Researcher: The target is a GNAT family acetyltransferase from Weissella: MEVFVRPADRQDAVKLMGLLFQLQDESSTFMIAQDPETIEATDEADNIDILQTTTNNIMLVSATEEGQLVGLASAAAKPGQPRVAEIGVAVLADYQGNGLAQAMISEILNWAITFSSVNQLVLTVQTINEIAIHIYEKMGFKRIAGSESEIMNSDQKLVPAFDMAWTVND

The starting nanobody, numbered sequentially like the target, is: EVQLVESGGGLVQAGGSLRLSCVASGIRVSKNNIAWYRQPPGNERDWVATILFLLGYYADSVKGRFTVSRDNAKNTLYLQMNSLEPEDTATYYCWDDNNKIWGQGTLVTVSS

Predicted starting complex, target first:
């Protein structure tokens, strides 16, 4: 199994749409914010190009050697706080458990240090997910005090979660 | 000329649902950074939700309850608001960050 992480590009638009639809089918909590019948691939290709010109947003994909997209991760700047980006990550069920999510987050950290204008990355993690919490702590993320909340899990139940932050060092 | 027009606000009981619409003209919702904001009575405008590359992003106070979406054919941004709380009472606005344009707003009142 050979999967590699790279930035999304405009040529990915159709495959990325397909990946997003499959992720939505696999998870009731993963929702595409647009009616599938109204999505135009050329618009989404242009949106990828625009995103790649920013300094505070990034989108990465995980791809097989055959060109299949199997995961995505993003850092998206918070409105009103252009130096703070929220990390989102999703991997197809058949490719989970292989460290792809961690690999993509690690590449976002490298981007944050090397190329970006952001100084903080934030993610949300379920309290019960001790393995992920441990991994994020080893990467340098720290729990944000007072960030406790509930989020919907894949079984459509509200579960405890909290936010963790990673700060770009001067 | 860019114009954003919000609609769908009204009075709703706590626990209820509303769907807001933001119809754009002079721009395409598929190609612009258009977001939902709200202004509670006597307070500043707060960010609520944004779409970035087909995915919705949300303020912590509304995650899991609100869903942002768009319909490119109708050039419209939507905000589906579920499990409404009295604290969601506000005037809701669209914001086009590219052109720095606000809509005129639509009032949502959530009663206990």
């Amino acid at each position: 199994m050979e999967v590699f992480v790279r930035p999304a590009d405009r040529q990915d638009a159709v495959k990325l749409m397909g990946l997003l639809f499959q992720l939505q089918d696999e998870s009731s909590t993963f929702m595409i914010a647009q009616d599938p019948e109204t999505i135009e691939a050329t618009d989404e290709a242009d949106n990828i190009d625009i995103l790649q010109t920013t300094t505070n947003n990034i989108m990465l994909v995980s791809a097989t050697e055959e060109g299949q997209l199997v995961g995505l991760a993003s850092a998206a700047a918070k409105p009103g706080q252009p130096r703070v980006a929220e990390i989102g990550v999703a991997v197809l069920a058949d490719y989970q458990g292989n460290g792809l999510a961690q690999a993509m987050i690690s590449e976002i950290l490298n981007w944050a240090i090397t190329f970006s204008s952001v100084n903080q990355l934030v993610l949300t993690v379920q309290t019960i997910n001790e393995i992920a919490i441990h991994i994020y702590e080893k990467m340098g993320f720290k729990r944000i005090a007072g960030s406790e909340s509930e989020i919907m899990n894949s079984d459509q139940k509200l579960v405890p979660a909290f936010d963790m932050a990673w700060t770009v060092n001067d | 000329e860019v114009q954003l027009v919000e609609s769908g606000g009204g009075l709703v009981q706590a626990g209820g649902s509303l769907r807001l619409s933001c119809v754009a003209s002079g721009i395409r919702v598929s190609k612009n950074n258009i977001a939902w904001y709200r202004q509670p009575p006597g307070n500043e405008r707060d960010w609520v939700a944004t779409i970035l590359f087909l995915l919705g992003y949300y303020a912590d106070s509304v995650k899991g309850r609100f869903t942002v979406s768009r319909d490119n054919a109708k050039n419209t941004l939507y905000l589906q608001m579920n499990s409404l709380e009295p604290e969601d009472t506000a005037t809701y606005y669209c914001w086009d960050d590219n052109n720095k344009i606000w809509g005129q707003g639509t009032l949502v009142t959530v009663s206990s």

Modeller: All structures and binding effects here are computed, not measured.

Researcher: Round 1 makes L52->Y and L55->W in the nanobody. What do those leucines touch, and what happens?

Modeller: L52 rests against target L51 and A76, and L55 against target F30. The pair scores below the starting sequence. No reliable binding arrangement emerges; the larger rings may crowd these surfaces.

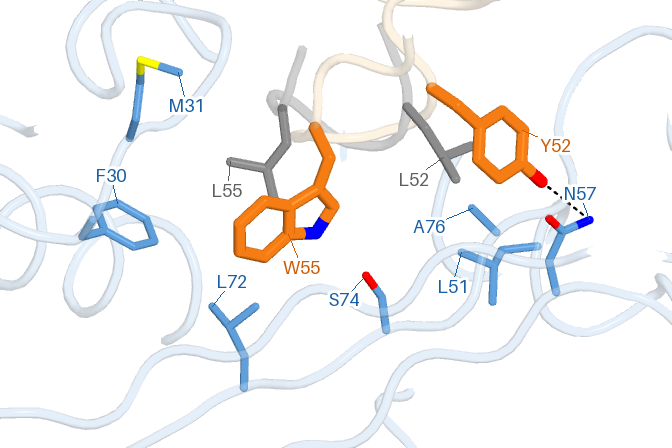
L52->Y and L55->W near target F30, L51 and A76, with old side chains gray, new ones orange and target residues blue. Only one of the repeated predictions is pictured each time, with dashes for its possible hydrogen bonds; the description keeps to bonds found in a majority of the models.

Researcher: What about L52->T with G56->L?

Modeller: L52 meets target L51 and A76, while G56 grazes target A33. The modelled interface deteriorates. Placement is uncertain, but threonine offers less hydrophobic surface, and leucine may restrict the loop.

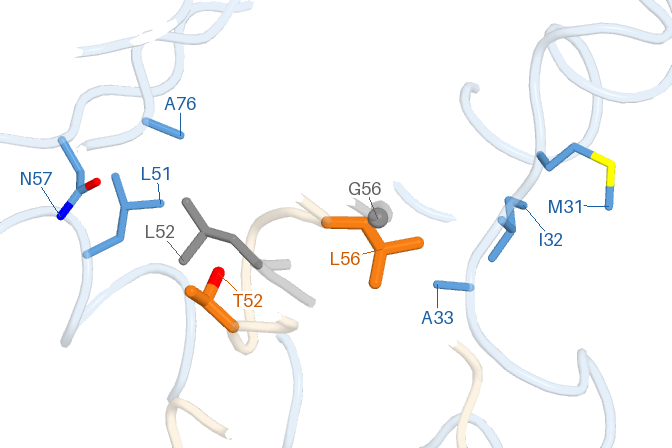
L52->T and G56->L, overlaid on the parent's pose, near target A33, L51 and A76.

Researcher: And S30->G with K31->L, in CDR1?

Modeller: S30 hydrogen-bonds to target D43 and, through backbone, N47; K31 forms salt bridges with target D43 and D46. This comes out behind in the prediction, without a dependable pose. Removing a positive charge beside an acidic helix plausibly contributes.

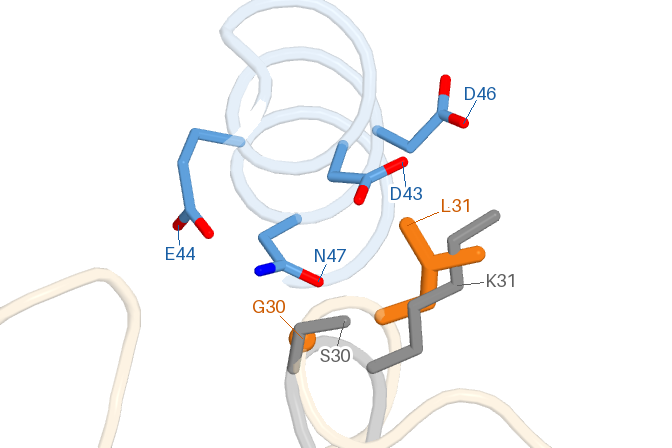
S30->G and K31->L beside target D43, D46 and N47.

Researcher: Round 4 pairs S30->G with G56->D.

Modeller: S30 contacts target D43 and N47, and G56 brushes target A33. The combination is computed to be unfavorable. Its contacts cannot be trusted, so the cause stays open.

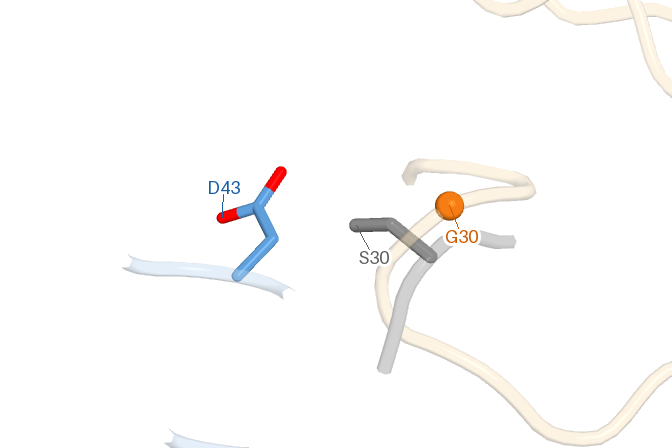
S30->G beside target D43.

Researcher: How do F53->I and L54->N fare in CDR2?

Modeller: F53 lies among target L16, L20, I48 and M59, among others, and L54 against target L20, Q34, I39 and E44. The mutations are predicted to diminish binding. No convincing pose results; smaller or more polar residues probably suit this largely hydrophobic patch poorly.

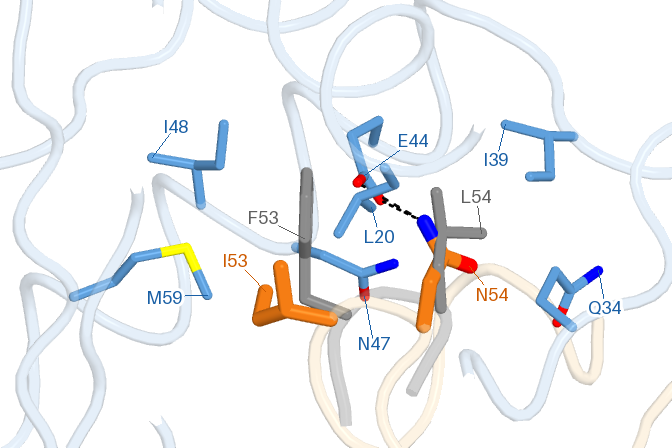
F53->I and L54->N near target L20, I39, I48 and M59.

Researcher: Round 6 combines K31->G, L52->F and G56->R.

Modeller: K31 pairs with target D43 and D46, L52 touches target L51 and A76, and G56 skims target A33. The variant scores below the parent sequence, still the original. Its placement is unresolved, though glycine cannot supply the lysine's salt bridges.

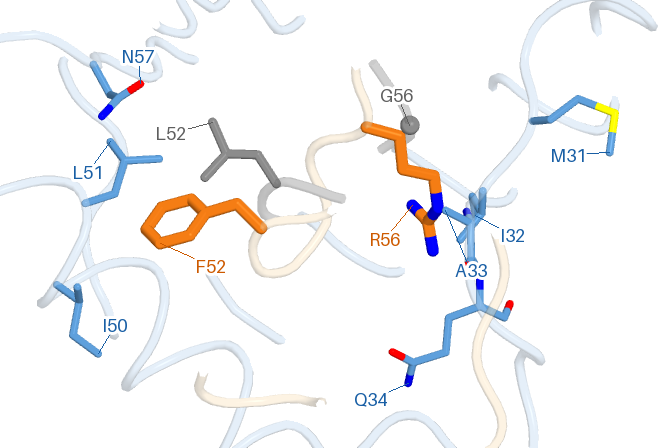
L52->F and G56->R, overlaid on the parent's pose, near target A33 and L51.

Researcher: What of F53->M, L54->Y and L55->F together?

Modeller: F53 and L54 share the patch around target L20 and E44, and L55 touches target F30. The modelled interface improves, making this the parent sequence. The pose shifts: M53 lies against target L51, N57, M59, S74 and A76, while Y54 contacts target L20 and M59 and hydrogen-bonds to E44. F55 reaches the target's surface around L72 and V89. Nanobody K63 gains a salt bridge to target D163, while K31 loses its bridge to target D43. Tyrosine seems suited to a greasy patch with an acidic edge, but no mutation earns separate credit.

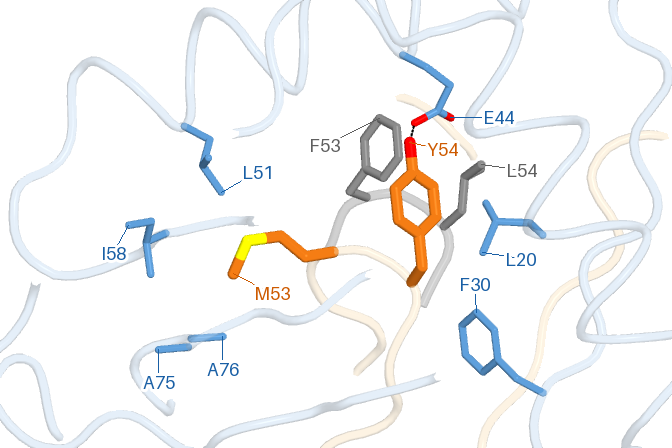
F53->M and L54->Y among target L20, E44, L51 and A76.

Researcher: Round 8 brings S30->A and Y57->Q.

Modeller: S30 hydrogen-bonds to target D43 and N47; Y57 bonds to target S74 and leans on A76 and E86. The pair comes out ahead in the prediction and is kept. A30 retains the backbone bond to target N47, and Q57 makes only glancing contact. The benefit may be indirect, as nanobody F55 gains target I32 and nanobody N72 bonds to target T38.

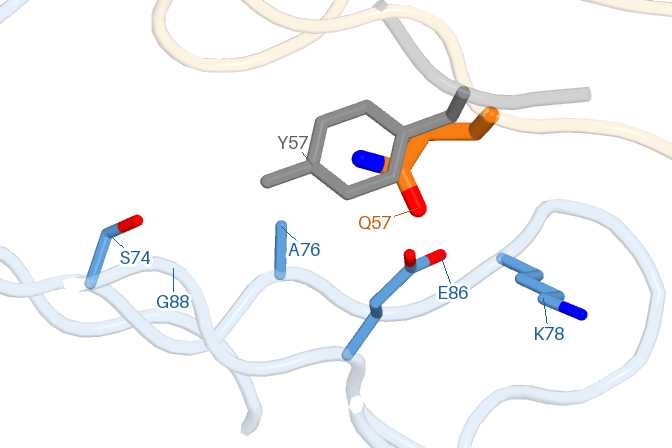
Y57->Q near target S74, A76 and E86.

Researcher: And K31->R with L52->I?

Modeller: K31 touches target D43 and forms a salt bridge with D46; L52 contacts target A76. These are predicted to boost binding, and both carry forward. R31 bridges to both aspartates, while I52 keeps target A76. Arginine's broad charged group may span the acids better, although the mutations are not separated.

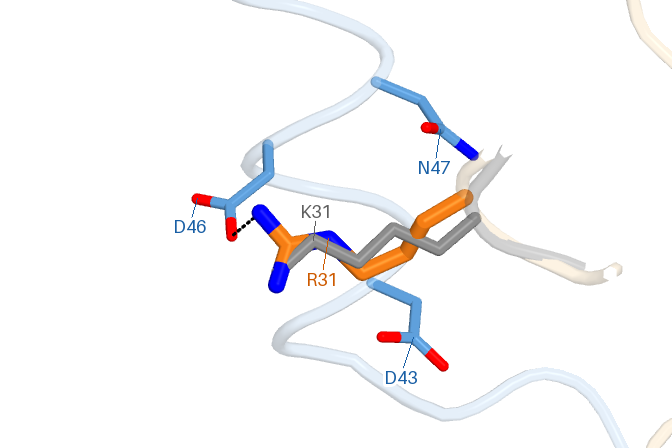
K31->R beside target D43, D46 and N47.

Researcher: Round 10 makes R28->Y and G56->N.

Modeller: R28 forms salt bridges with target E40 and D43; G56 just reaches target A33. The modelled interface deteriorates sharply. Y28 finds no stable partner, N56 meets target M31, and nanobody contacts with target A33, K78 and P79 are lost. Both lost charge pairing and a disturbed CDR2 could contribute.

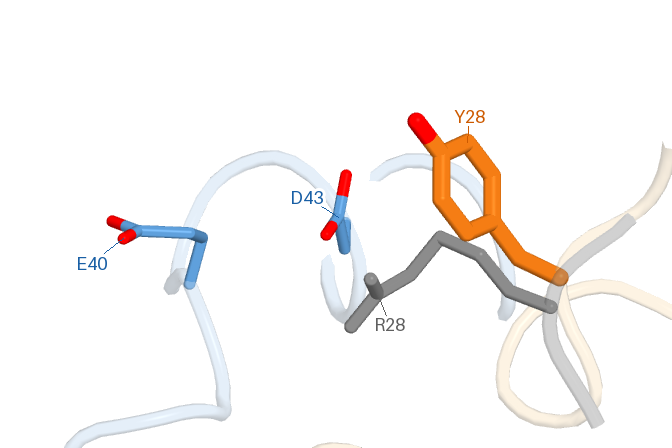
R28->Y beside target E40 and D43.

Researcher: What about the reversions M53->F and Y54->L?

Modeller: M53 contacts target L51, N57, I58, M59 and A76; Y54 lies against target L20, I32, I39 and M59 and bonds to E44. This scores below the parent sequence. F53 sits by target L16, I48 and M59. L54 keeps a backbone bond to target A33 but lacks the hydroxyl for target E44, which may be part of the cost.

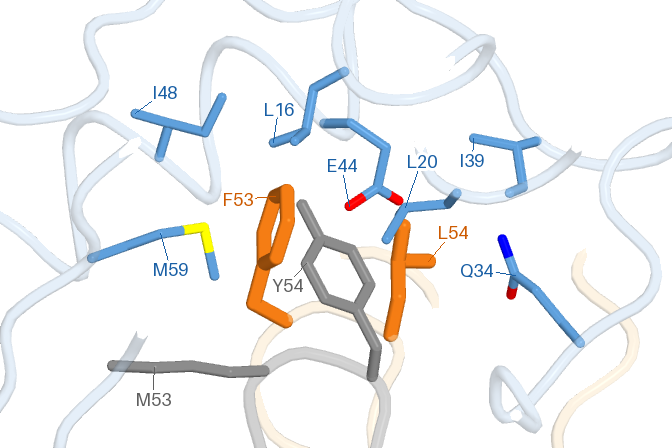
M53->F and Y54->L among target L16, L20, E44 and M59.

Researcher: Round 12 has M53->Y and Y58->F.

Modeller: M53 occupies its site between target L51 and A76, and Y58 makes a backbone hydrogen bond to target K78. The change is computed to be unfavorable. Y53 trades target I58 for S74, F58 has no steady contact, and nanobody Y54 and F55 lose target I32. A rigid ring at 53 may displace its neighbors.

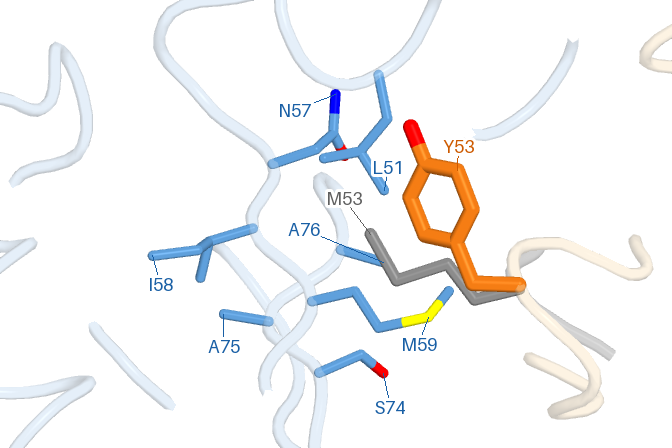
M53->Y among target L51, I58, S74 and A76.

Researcher: And R28->K with M53->F?

Modeller: R28 pairs with target E40 and D43, and M53's contacts include target N57 and I58. The variant comes out behind in the prediction. K28 holds only target D43, F53 misses target N57 and I58, and its neighbors again lose target I32. Shorter reach at 28 or stiffness at 53 could explain it.

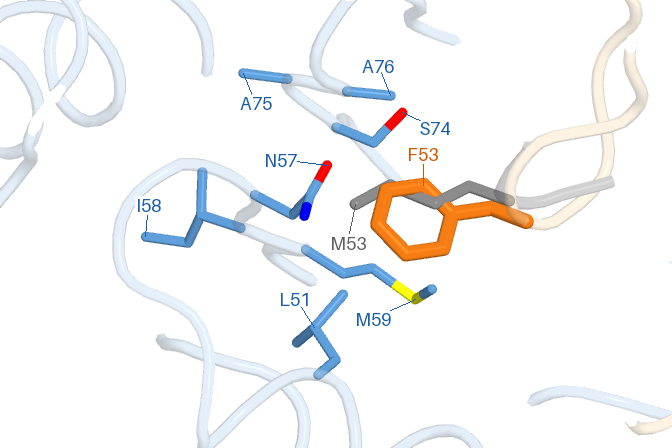
M53->F near target N57, I58 and M59.

Researcher: How about R28->N with M53->L?

Modeller: The old residues again engage target E40 and D43 and the strand around target I58. This scores far below the parent sequence. N28 hydrogen-bonds to target D43, and L53 reaches only target L51 and M59. Lost charge and a shorter, branched side chain probably compound each other.

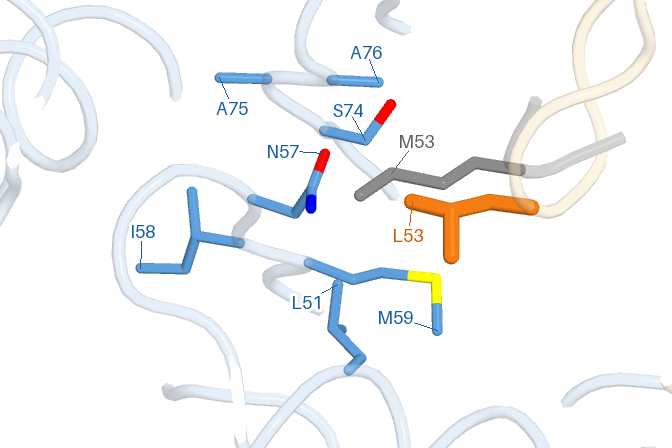
M53->L near target L51, I58 and M59.

Researcher: Round 15 combines Y54->S, F55->Y and G56->Q.

Modeller: Y54 fills the patch around target L20 and E44, F55 touches target F30 and I32, and G56 grazes target A33. The set is predicted to diminish binding greatly. No trustworthy pose appears, but serine would presumably leave much of the tyrosine's space empty.

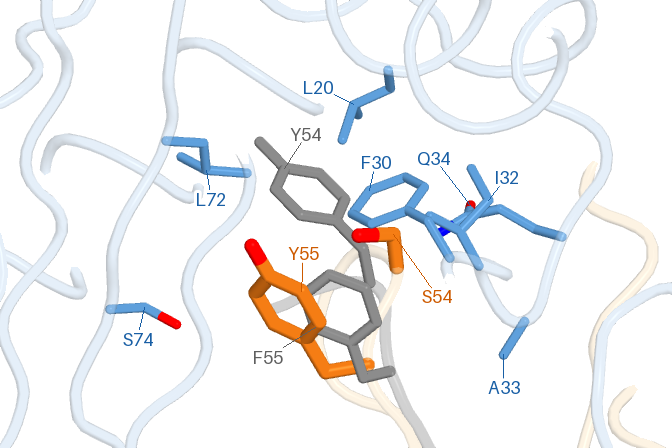
Y54->S and F55->Y, overlaid on the parent's pose, near target L20, F30 and I32.

Researcher: What happens with R31->A, I51->M and F55->N?

Modeller: R31 bridges to target D43 and D46, I51 touches target A33, and F55 covers target F30 and I32. The modelled interface deteriorates severely. A31 merely touches target D43, M51 adds target Q34, and N55 hardly engages the target loop. Lost salt bridges and aromatic packing are both likely costs.

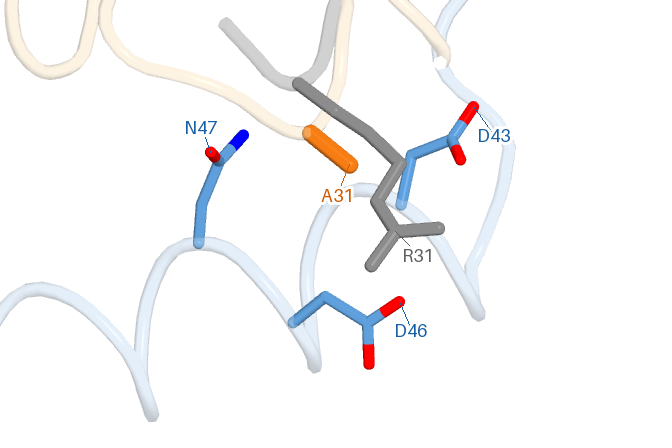
R31->A beside target D43, D46 and N47.

Researcher: Round 17 makes I34->M in CDR1 and N98->T in CDR3.

Modeller: Neither old residue steadily touches the target. The pair is computed to be favorable and joins the parent sequence. The new residues make no lasting contact either. Nanobody Q57 gains a hydrogen bond to target A76's backbone, while Y58 loses its bond to target K78, so the contacts leave the gain unexplained.

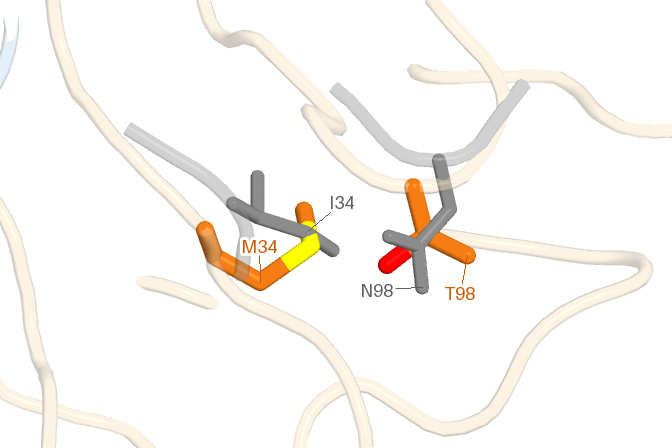
I34->M and N98->T, with no target residue close enough to draw.

Researcher: And R28->K with Y54->L?

Modeller: R28 pairs with target E40 and D43; Y54 contacts target L20, I32 and M59 and bonds to E44. This comes out far behind in the prediction. K28 loses target E40, and L54 retains only its backbone bond to target A33 and contact with E44. Reduced packing and polar bonding probably add up.

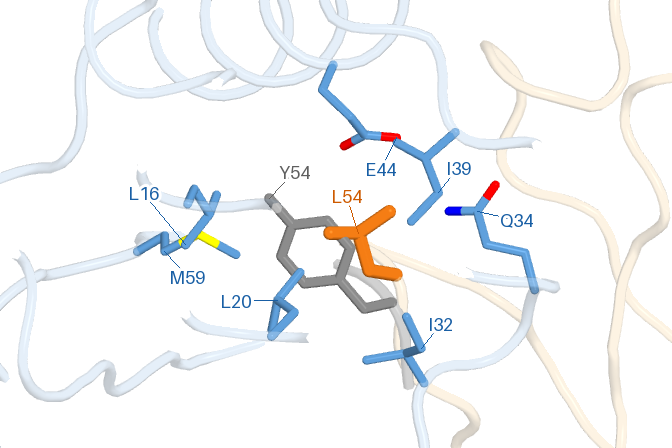
Y54->L among target L20, I32, E44 and M59.

Researcher: Which design is best overall?

Modeller: The round 17 design scores far above the start, with a moderately confident predicted interface. It carries S30->A, K31->R, I34->M, L52->I, F53->M, L54->Y, L55->F, Y57->Q and N98->T.

Its sequence is: EVQLVESGGGLVQAGGSLRLSCVASGIRVARNNMAWYRQPPGNERDWVATIIMYFGQYADSVKGRFTVSRDNAKNTLYLQMNSLEPEDTATYYCWDDTNKIWGQGTLVTVSS

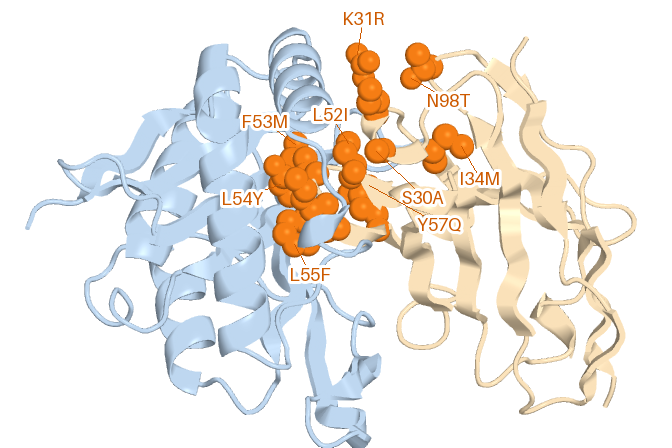
The final complex, with the target pale blue, the nanobody pale orange and mutated side chains as orange spheres.

Researcher: What does this target want from a binder?

Modeller: The predictions favor arginines at nanobody 28 and 31, facing target E40, D43 and D46. In CDR2 they favor flexible methionine at 53 against the target's N57 to M59 strand, tyrosine at 54 to cover target L20 and bond to E44, and phenylalanine at 55 against target F30, I32 and L72. An aliphatic residue at 52 meets target A76, while nanobody Y54 and framework R70 make backbone bonds to target A33.

They disfavor variants that remove those arginines, put rings or branched residues at 53, shrink 54, make 55 polar or replace G56. Because the mutations always come in groups, each single-position preference remains an inference.